Antibody Fv designs against a DUF503 domain-containing protein

The target is a DUF503 domain-containing protein from a Syntrophomonadaceae bacterium.

Target sequence: MFVAYGKAEIYLPYSQSLKDKRMLVKGVIDRLRKRFSISVAEIDCHELRQRSIIGFSLVSHQNRDLENFLHVIEETLYFYSDQMEITSFHYEINDVFTP

Starting Fv, numbered sequentially along each chain: VH: DVQLQESGPSLVKPSQTLSLTCSVTGDSVSTQVLSWIRKFPGNRLEYMGYVLSTGYTYYNPSLKSRISITRDTSKNQYYLDLNSVTTEDTATYYCANLKLKYWGQGTLVTVSA VL: DIVLTQSPATLSVTPGNSVSLSCRASQSVGTSLHWYQQKSHESPRLLIKAASNLESGIPSRFSGSGSGTDFTLSINSVETEDFGMYFCQQNYERLLTFGGGTKLEIK

In silico complex, binder last:
């Protein structure tokens, strides 16, 4: 079984409040959930009005499937909003529970 | 504080491959994903494509299969190859981050016999 | 391709006066329209992001407005350092496109 997991760091230069930040972050999280069978959430910077870190994970029986999903996830994050900058994107793919 | 700098030959002959390097220095937090843009004589700007941190690329359809954008993360370098050039590929070439906030200085490449 | 049409092509202005630059998109781009300044022998400089957001370090005399297909860059009380080329750019789709530019010059 292959597992992909990672995180993205987000900067929101125009956000004036935690409400503004949370609306954008929730929006991109909801977009990812609609496109993929993905576990995704804000995992850090919850109280910062201009920063967020989201974490995610996916599984597949093939490494290639996860590679394809990861590039679409990264592209989705980068193009979600002009009011959002993706400052880093990190991931790993591991083969786990091999017989 | 991020700096981008293009490098490569300033003169290329028709039918050859144009090869450029973009070097990234300073705080690189916002430059994991890089774009190439060119400006023709007469001030027309053309977006050429990007490479994601996963290695996935998008290319302007007008460049078809002539273009290749690659990266070497260990060197913080990004590369543009444009095959089979003609005089119409004469332009100033820029690298920039995906959102086009940080730009290199640009390098003029002339395609001439 | 989304075509961006800028007008006028050239705008002559006396310093101290105010000007407006127009960008029209061939289809709706929502607010995914950005403004750049480019002076001779320099790289483009981002002025306005997402139609109306002033970038850090850009003088407050610059402002942007519009949505959909019609966009305006306004410069209130033009200064001599403002002369040069101005481009609009859309990122509504993956193929980014630029307008043909407006040259702002001294009258």
């Amino acid at each position: 079984m292959f597992v992909a997991y990672g995180k993205a760091e987000i900067y929101l230069p125009y956000s004036q409040s935690l409400k503004d930040k949370r609306m954008l972050v929730k929006g991109v999280i909801d977009r990812l959930r609609k496109r993929f069978s993905i576990s995704v959430a804000e995992i850090d910077c919850h109280e910062l009005r201009q920063r967020s870190i989201i974490g995610f994970s996916l599984v597949s029986h093939q490494n290639r499937d996860l590679e394809n999903f990861l590039h679409v996830i990264e592209e989705t994050l980068y193009f979600y909003s002009d009011q959002m900058e993706i400052t880093s994107f990190h991931y790993e793919i591991n083969d786990v529970f091999t017989p | 504080d991020v700096q981008l700098q293009e490098s490569g030959p300033s003169l290329v002959k028709p039918s050859q491959t144009l090869s450029l390097t973009c070097s990234v220095t300073g705080d690189s937090v916002s430059t994991q994903v890089l774009s190439w843009i060119r400006k023709f004589p007469g001030n027309r700007l053309e977006y050429m494509g990007y490479v994601l941190s996963t290695g996935y690329t998008y290319y302007n359809p007008s460049l078809k299969s002539r273009i290749s954008i690659t990266r070497d993360t260990s060197k913080n370098q990004y590369y543009l190859d444009l095959n089979s050039v003609t005089t119409e590929d004469t332009a100033t070439y820029y690298c920039a981050n995906l959102k086009l906030k940080y730009w290199g200085q640009g390098t003029l490449v002339t395609v001439s016999a | 391709d989304i075509v961006l049409t800028q007008s006028p092509a050239t705008l002559s202005v006396t310093p101290g006066n105010s000007v407006s630059l127009s960008c029209r998109a061939s289809q709706s781009v929502g607010t995914s329209l950005h403004w750049y300044q480019q002076k001779s022998h320099e790289s483009p400089r981002l002025l306005i992001k997402a139609a109306s957001n002033l970038e850090s370090g850009i003088p407050s005399r610059f402002s942007g407005s519009g949505s959909g297909t019609d966009f305006t860059l306004s410069i209130n009380s033009v200064e001599t350092e403002d002369f040069g080329m101005y481009f609009c750019q859309q990122n509504y789709e993956r193929l980014l496109t630029f307008g043909g530019g407006t040259k702002l010059e001294i009258k």

All structures and outcomes here are computed predictions, and none has been confirmed by experiment.

Round 1 introduces heavy Y50F + heavy Y56I + light T31I, and predicted binding is greatly weakened. In the starting design, heavy Y50 in CDR-H2 hydrogen-bonds to target E75 and rests against F79, heavy Y56 lies on target H71, and light T31 only grazes target D82. Phenylalanine lacks the hydroxyl for the E75 bond, but the variant has no reliable pose and the loss cannot be assigned to any one substitution. The starting design remains the incumbent.

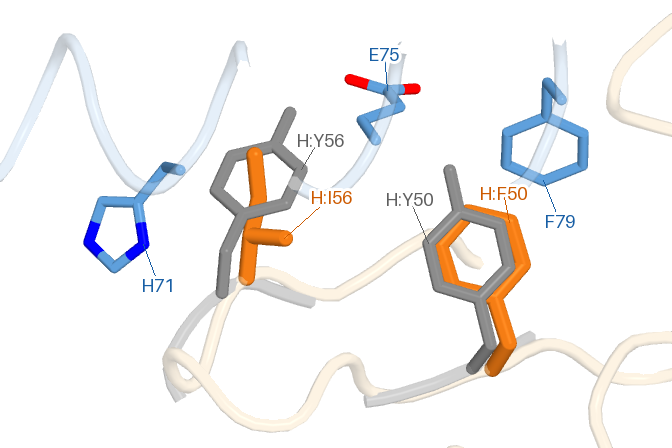
Heavy Y50F + Y56I near target H71, E75 and F79, with old side chains in gray, new ones in orange and target residues in blue. Dashes in these pictures mark polar contacts in a single prediction; the text follows the consensus of the predictions, so the two can differ.

Round 2, heavy L52A + heavy L98F + light S32N, is classed as strongly affinity-reducing in the prediction. In the incumbent, heavy L52 lies against target E74 and E75, heavy L98 in CDR-H3 meets target Y78 and F79, and light S32 hydrogen-bonds to target D82. The variant shrinks one leucine, enlarges the other and lengthens the serine. Any of these could spoil a close fit, and no dependable pose emerges to tell them apart. All are dropped.

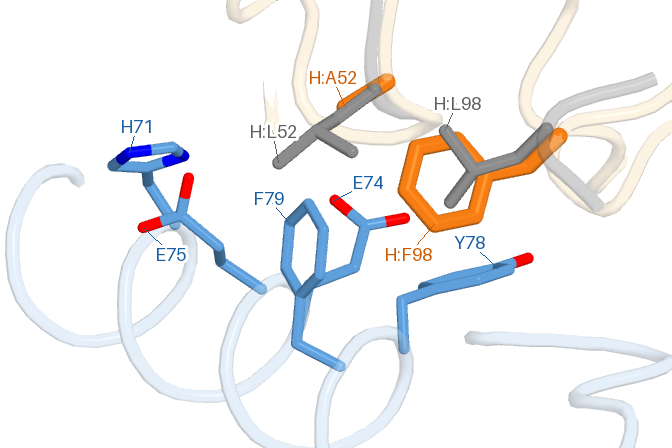
Heavy L52A + L98F with target H71, E74, E75, Y78 and F79.

Once heavy V33E + heavy Y50H + heavy L98F are introduced in round 3, the Fv is predicted to be a much weaker binder. Heavy V33, Y50 and L98 together cover target Y78 and F79 on a helix. Glutamate brings charge to this aromatic patch, histidine has less reach toward target E75, and phenylalanine adds bulk. L98F also appears in round 2, but neither round isolates it. The complex again cannot be placed with confidence, and the incumbent stands.

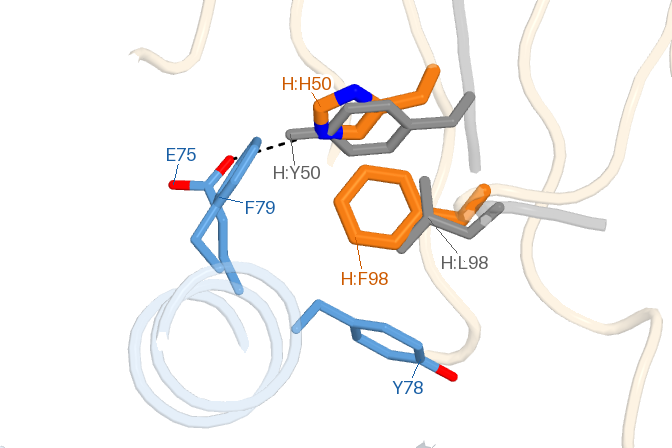
Heavy Y50H + L98F beside target E75, Y78 and F79.

Should heavy L52N be made alone, as in round 4, recognition of the target is expected to deteriorate sharply. Leucine sits against target E74 and E75, whereas the similarly sized but polar asparagine yields no trustworthy pose. The inference is that this position needs nonpolar bulk, even between acidic residues, whose side chains have hydrocarbon stems to cover. Leucine stays.

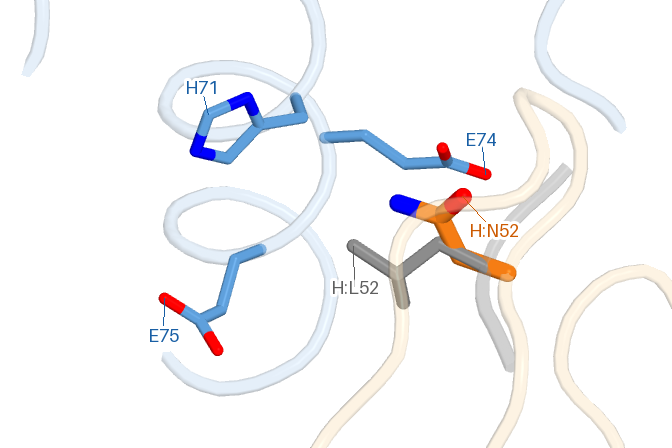
Heavy L52N, laid onto the earlier design's pose, with target H71, E74 and E75.

In round 5, the predicted effect of heavy Q32N, judged against the incumbent, is about neutral. This CDR-H1 glutamine touches target S88 and hydrogen-bonds to the backbone of F89 on a strand. The shorter asparagine holds no steady contact, and heavy T31 replaces heavy V29 against target T87. The glutamine's contacts therefore seem dispensable, though the substitution is not kept.

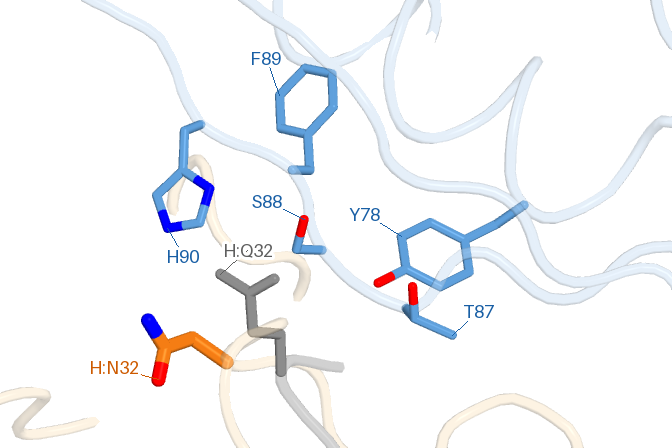
Heavy Q32N near target Y78, T87, S88, F89 and H90.

The heavy Y56E variant of round 6, set against the incumbent, is a weaker binder in the prediction. Glutamate still touches target H71, as tyrosine does. Elsewhere, light E55 settles against target Y14 and heavy Q32 loses its bond to the target F89 backbone. A plausible cause of the decline is the added negative charge beside a helix that already carries E74 and E75. The incumbent is retained.

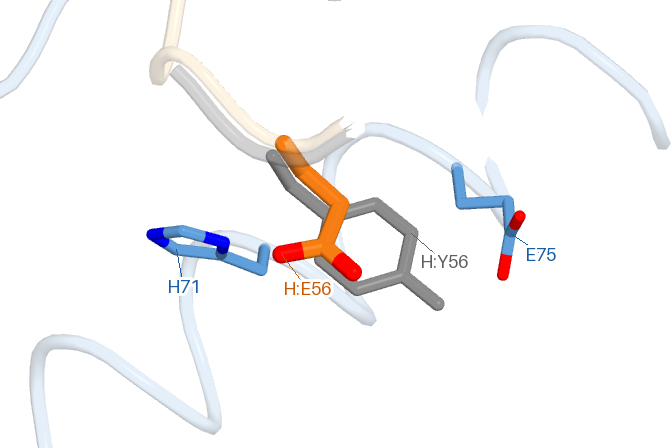
Heavy Y56E with target H71 and E75.

When round 7 introduces heavy S30A + heavy Q32N + heavy L98M, predicted binding is essentially unchanged. Position 30 gives up a marginal touch on target T87, and N32 bonds to the T87 backbone in place of that of F89. Methionine preserves leucine's contacts with target Y78 and F79, while light R94 also comes to rest on F79. A flexible nonpolar chain appears acceptable at heavy 98, but the set is not adopted.

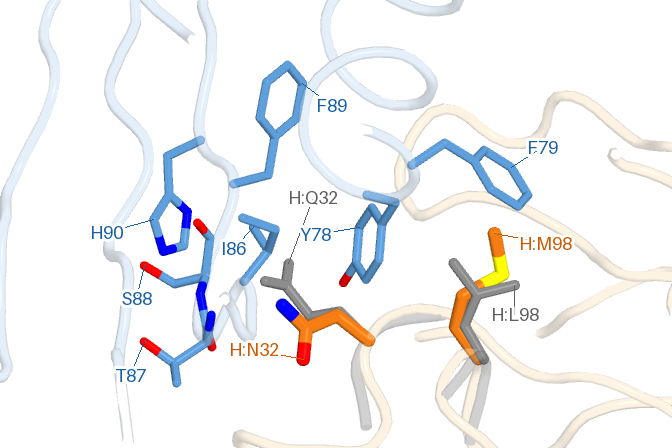
Heavy Q32N + L98M with target Y78, F79 and I86 through H90.

Round 8 tests heavy K99Q, which is predicted to be affinity-enhancing. The CDR-H3 lysine hydrogen-bonds to the backbone of target Y78 and S81, while glutamine instead lies against Y78 and E85. Heavy K101 now forms a salt bridge with target E85, and heavy T31 reaches target H90. The neutral side chain may let the loop settle so that K101 supplies the charge pairing. The gain comes even though light E55 nears the like-charged E85, heavy Q32 loses its F89 bond, and heavy V29 and light K49 leave target T87 and Y14, respectively. This variant becomes the incumbent.

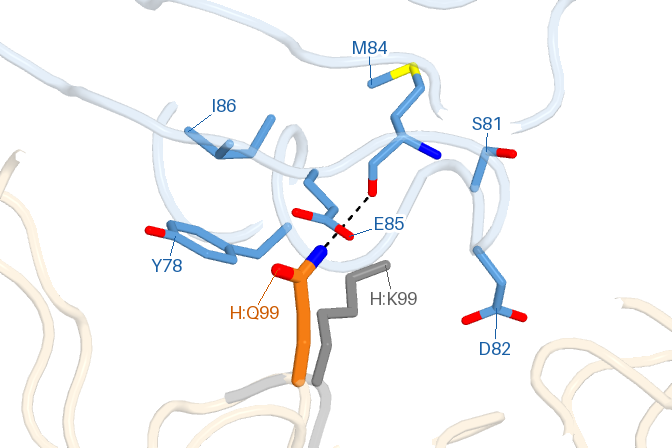
Heavy K99Q among target Y78, S81, D82, M84, E85 and I86.

With heavy V33A added in round 9, the Fv becomes a tighter binder in the prediction. Alanine in CDR-H1 touches target Y78 just as valine does. Light K49 regains target Y14, and heavy T31 leaves target H90. These shifts do not clearly explain the gain, although a methyl group may give the Y78 ring more room than a branched side chain. V33A is carried forward with K99Q.

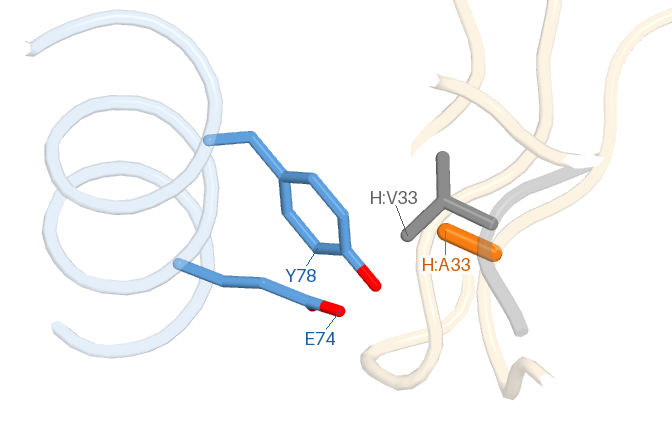
Heavy V33A next to target E74 and Y78.

Round 10 makes heavy Y56N + light S32A + light H34N, and recognition is expected to deteriorate severely. Heavy N56 keeps the contact with target H71. In CDR-L1, alanine cannot make serine's hydrogen bond to target D82, and asparagine lacks histidine's steady contact with that residue. Heavy Q99 also slips off target E85. Weakened support for the D82 carboxylate is a likely cause, though this round alone cannot separate the substitutions. None is kept.

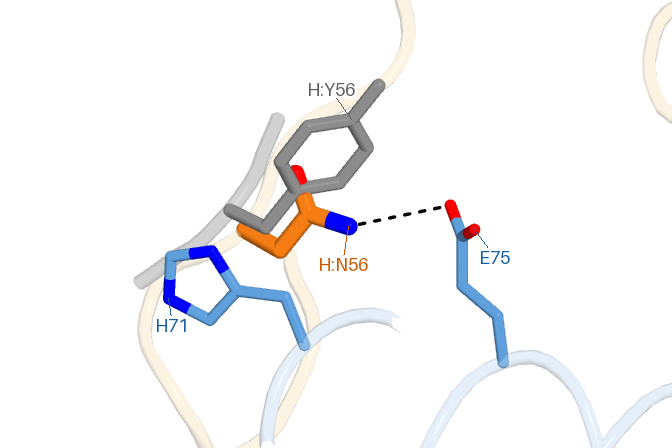
Heavy Y56N with target H71 and E75.

The computed effect of light K49S in round 11 is a large reduction in binding. This framework lysine lies against both target Y14 and D82, whereas serine only hydrogen-bonds to Y14. The new bond apparently cannot replace a long side chain that spans these loop residues and brings positive charge near the aspartate. Lysine stays.

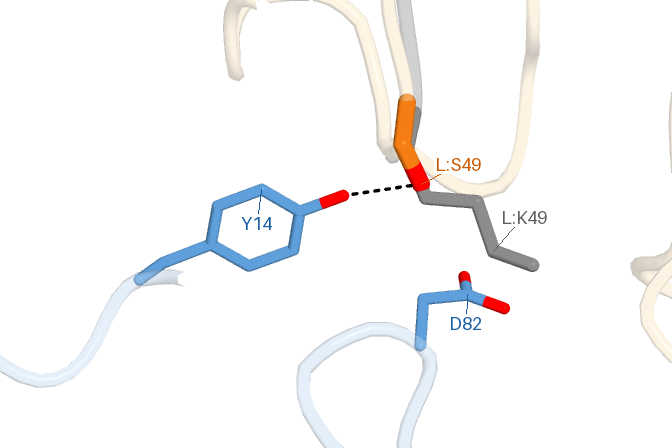
Light K49S with target Y14 and D82.

Round 12's variant, heavy S30A + heavy S53A + heavy L98M, is predicted to bind more strongly than the incumbent. At heavy 53, alanine gives up the side-chain hydrogen bond to target E74, keeps the backbone one and gains contact with target F89, a ring that suits a methyl group. Heavy A30 brushes F89 instead of T87, and M98 still covers target Y78 and F79. Heavy T31 gains a backbone-to-backbone hydrogen bond with F89 and returns to H90, while heavy L52 extends to Y78.

S30A and L98M belong to the neutral set of round 7, which makes S53A a tempting explanation, but the background differs and no variant isolates it. All three enter the incumbent.

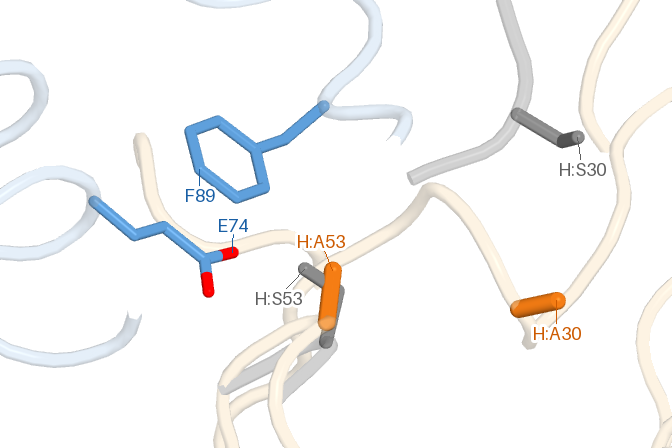
Heavy S30A + S53A near target E74 and F89.

When heavy Y50W is introduced in round 13, predicted binding stays about the same. Tryptophan leans on target E75 without tyrosine's hydrogen bond, and both it and light R94 lose contact with target F79. The larger ring may compensate through surface contact, so loss of the hydroxyl need not explain rounds 1 and 3. Tyrosine is retained.

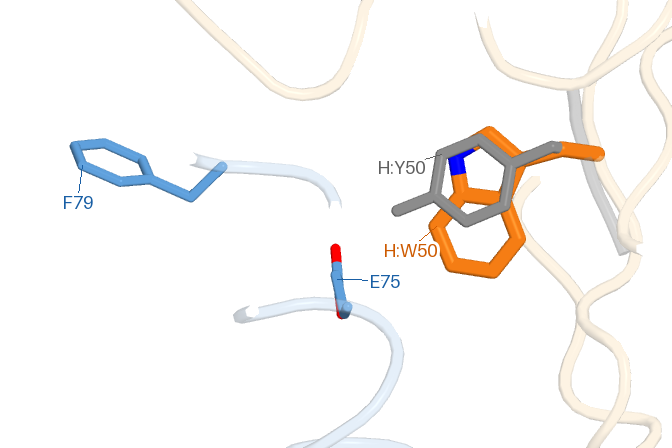
Heavy Y50W beside target E75 and F79.

Round 14, heavy T54P, is classed as strongly affinity-reducing by prediction. This CDR-H2 threonine nestles among target L70, H71, F89 and Y91 and hydrogen-bonds to E74 through both backbone and side chain. Proline has neither an amide hydrogen nor a hydroxyl, and it loses those bonds along with the F89 contact. Heavy T31 also leaves target F89 and H90, and heavy L52 trades target Y78 for H71, while heavy K101 adds contact with target E85. Losing the E74 anchor probably unsettles the neighboring loop as well. The substitution is discarded.

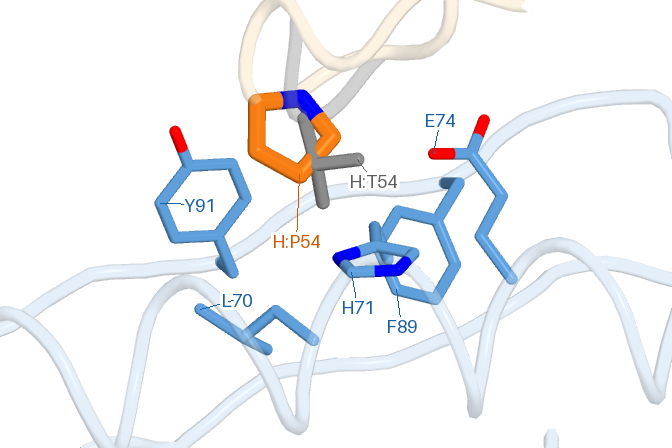
Heavy T54P among target L70, H71, E74, F89 and Y91.

Once heavy Y56N is made alone in round 15, the Fv is predicted to be neither a tighter nor a weaker binder. Asparagine maintains the contact with target H71, and heavy T54 rests more closely on target E74. The aromatic ring thus seems unnecessary. Although the incumbent has since changed, this points to the light-chain pair as the source of the loss in round 10. Y56N is not adopted.

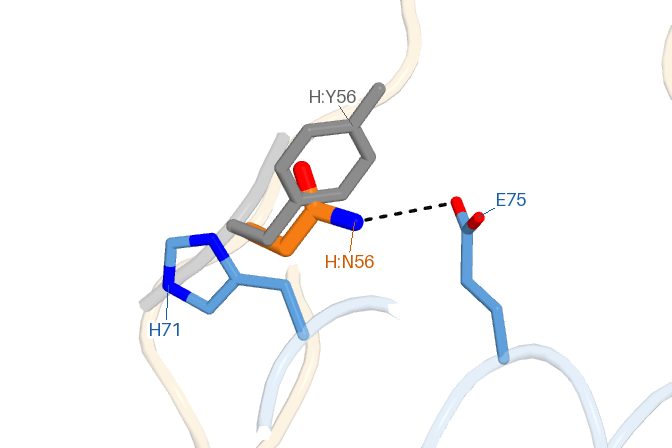
Heavy Y56N near target H71 and E75.

With heavy Y56R + light L54N + light N91V in round 16, recognition is expected to deteriorate. Arginine keeps target H71 and adds a salt bridge with E75, and light N54 gives up only a slight touch on target Y14. Valine, however, cannot make the hydrogen bond from light N91 in CDR-L3 to target D82, and light H34 loses D82 too. Light K49 replaces heavy K101 in the salt bridge with target E85, and heavy Q99 leaves target Y78. Disruption around D82 may outweigh the new charge pair, but the individual effects are unresolved. The incumbent stands.

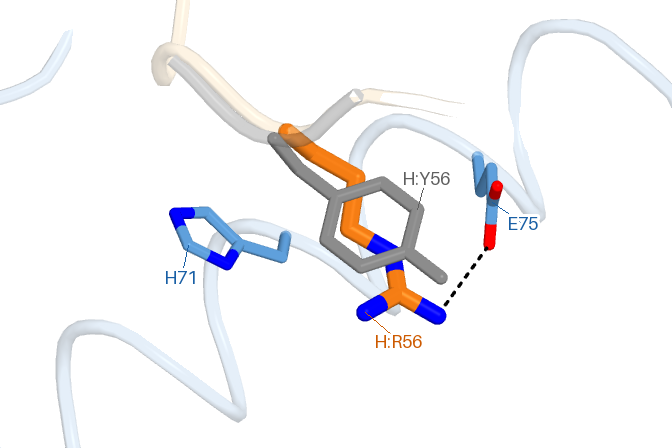
Heavy Y56R with target H71 and E75.

The best design overall is that of round 12, carrying heavy S30A + V33A + S53A + L98M + K99Q with an unchanged light chain. It has a confidently modelled interface and is predicted to bind far better than the start.

Final Fv: VH: DVQLQESGPSLVKPSQTLSLTCSVTGDSVATQALSWIRKFPGNRLEYMGYVLATGYTYYNPSLKSRISITRDTSKNQYYLDLNSVTTEDTATYYCANMQLKYWGQGTLVTVSA VL: DIVLTQSPATLSVTPGNSVSLSCRASQSVGTSLHWYQQKSHESPRLLIKAASNLESGIPSRFSGSGSGTDFTLSINSVETEDFGMYFCQQNYERLLTFGGGTKLEIK

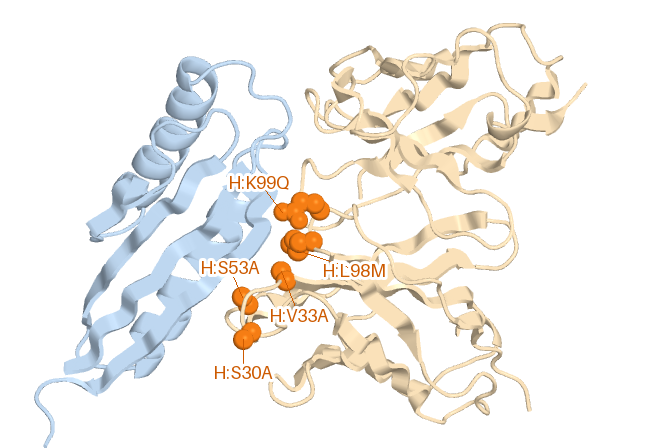
The final complex, with the target in pale blue, the binder in pale orange and side chains that differ from the start as orange spheres.

On the target helix, the predictions favor nonpolar leucine at heavy 52 and threonine at heavy 54, whose backbone and hydroxyl both hold E74. Target Y78 and F79 suit a small alanine at heavy 33, methionine or leucine at heavy 98, and tyrosine or tryptophan at heavy 50, with light R94 pairing with target E75. Neutral glutamine is favored over lysine at heavy 99, leaving heavy K101 to meet target E85. Alanine at heavy 53 fits against target F89, though its benefit is seen only in combination. Heavy 32 and 56 both tolerate asparagine.

On the target loops, the predictions favor keeping light S32, H34 and N91 as polar partners for D82, and the long, basic light K49 against Y14. They argue against asparagine at heavy 52, proline at heavy 54, glutamate at heavy 56 and serine at light 49, and against combinations that strip D82 of its partners.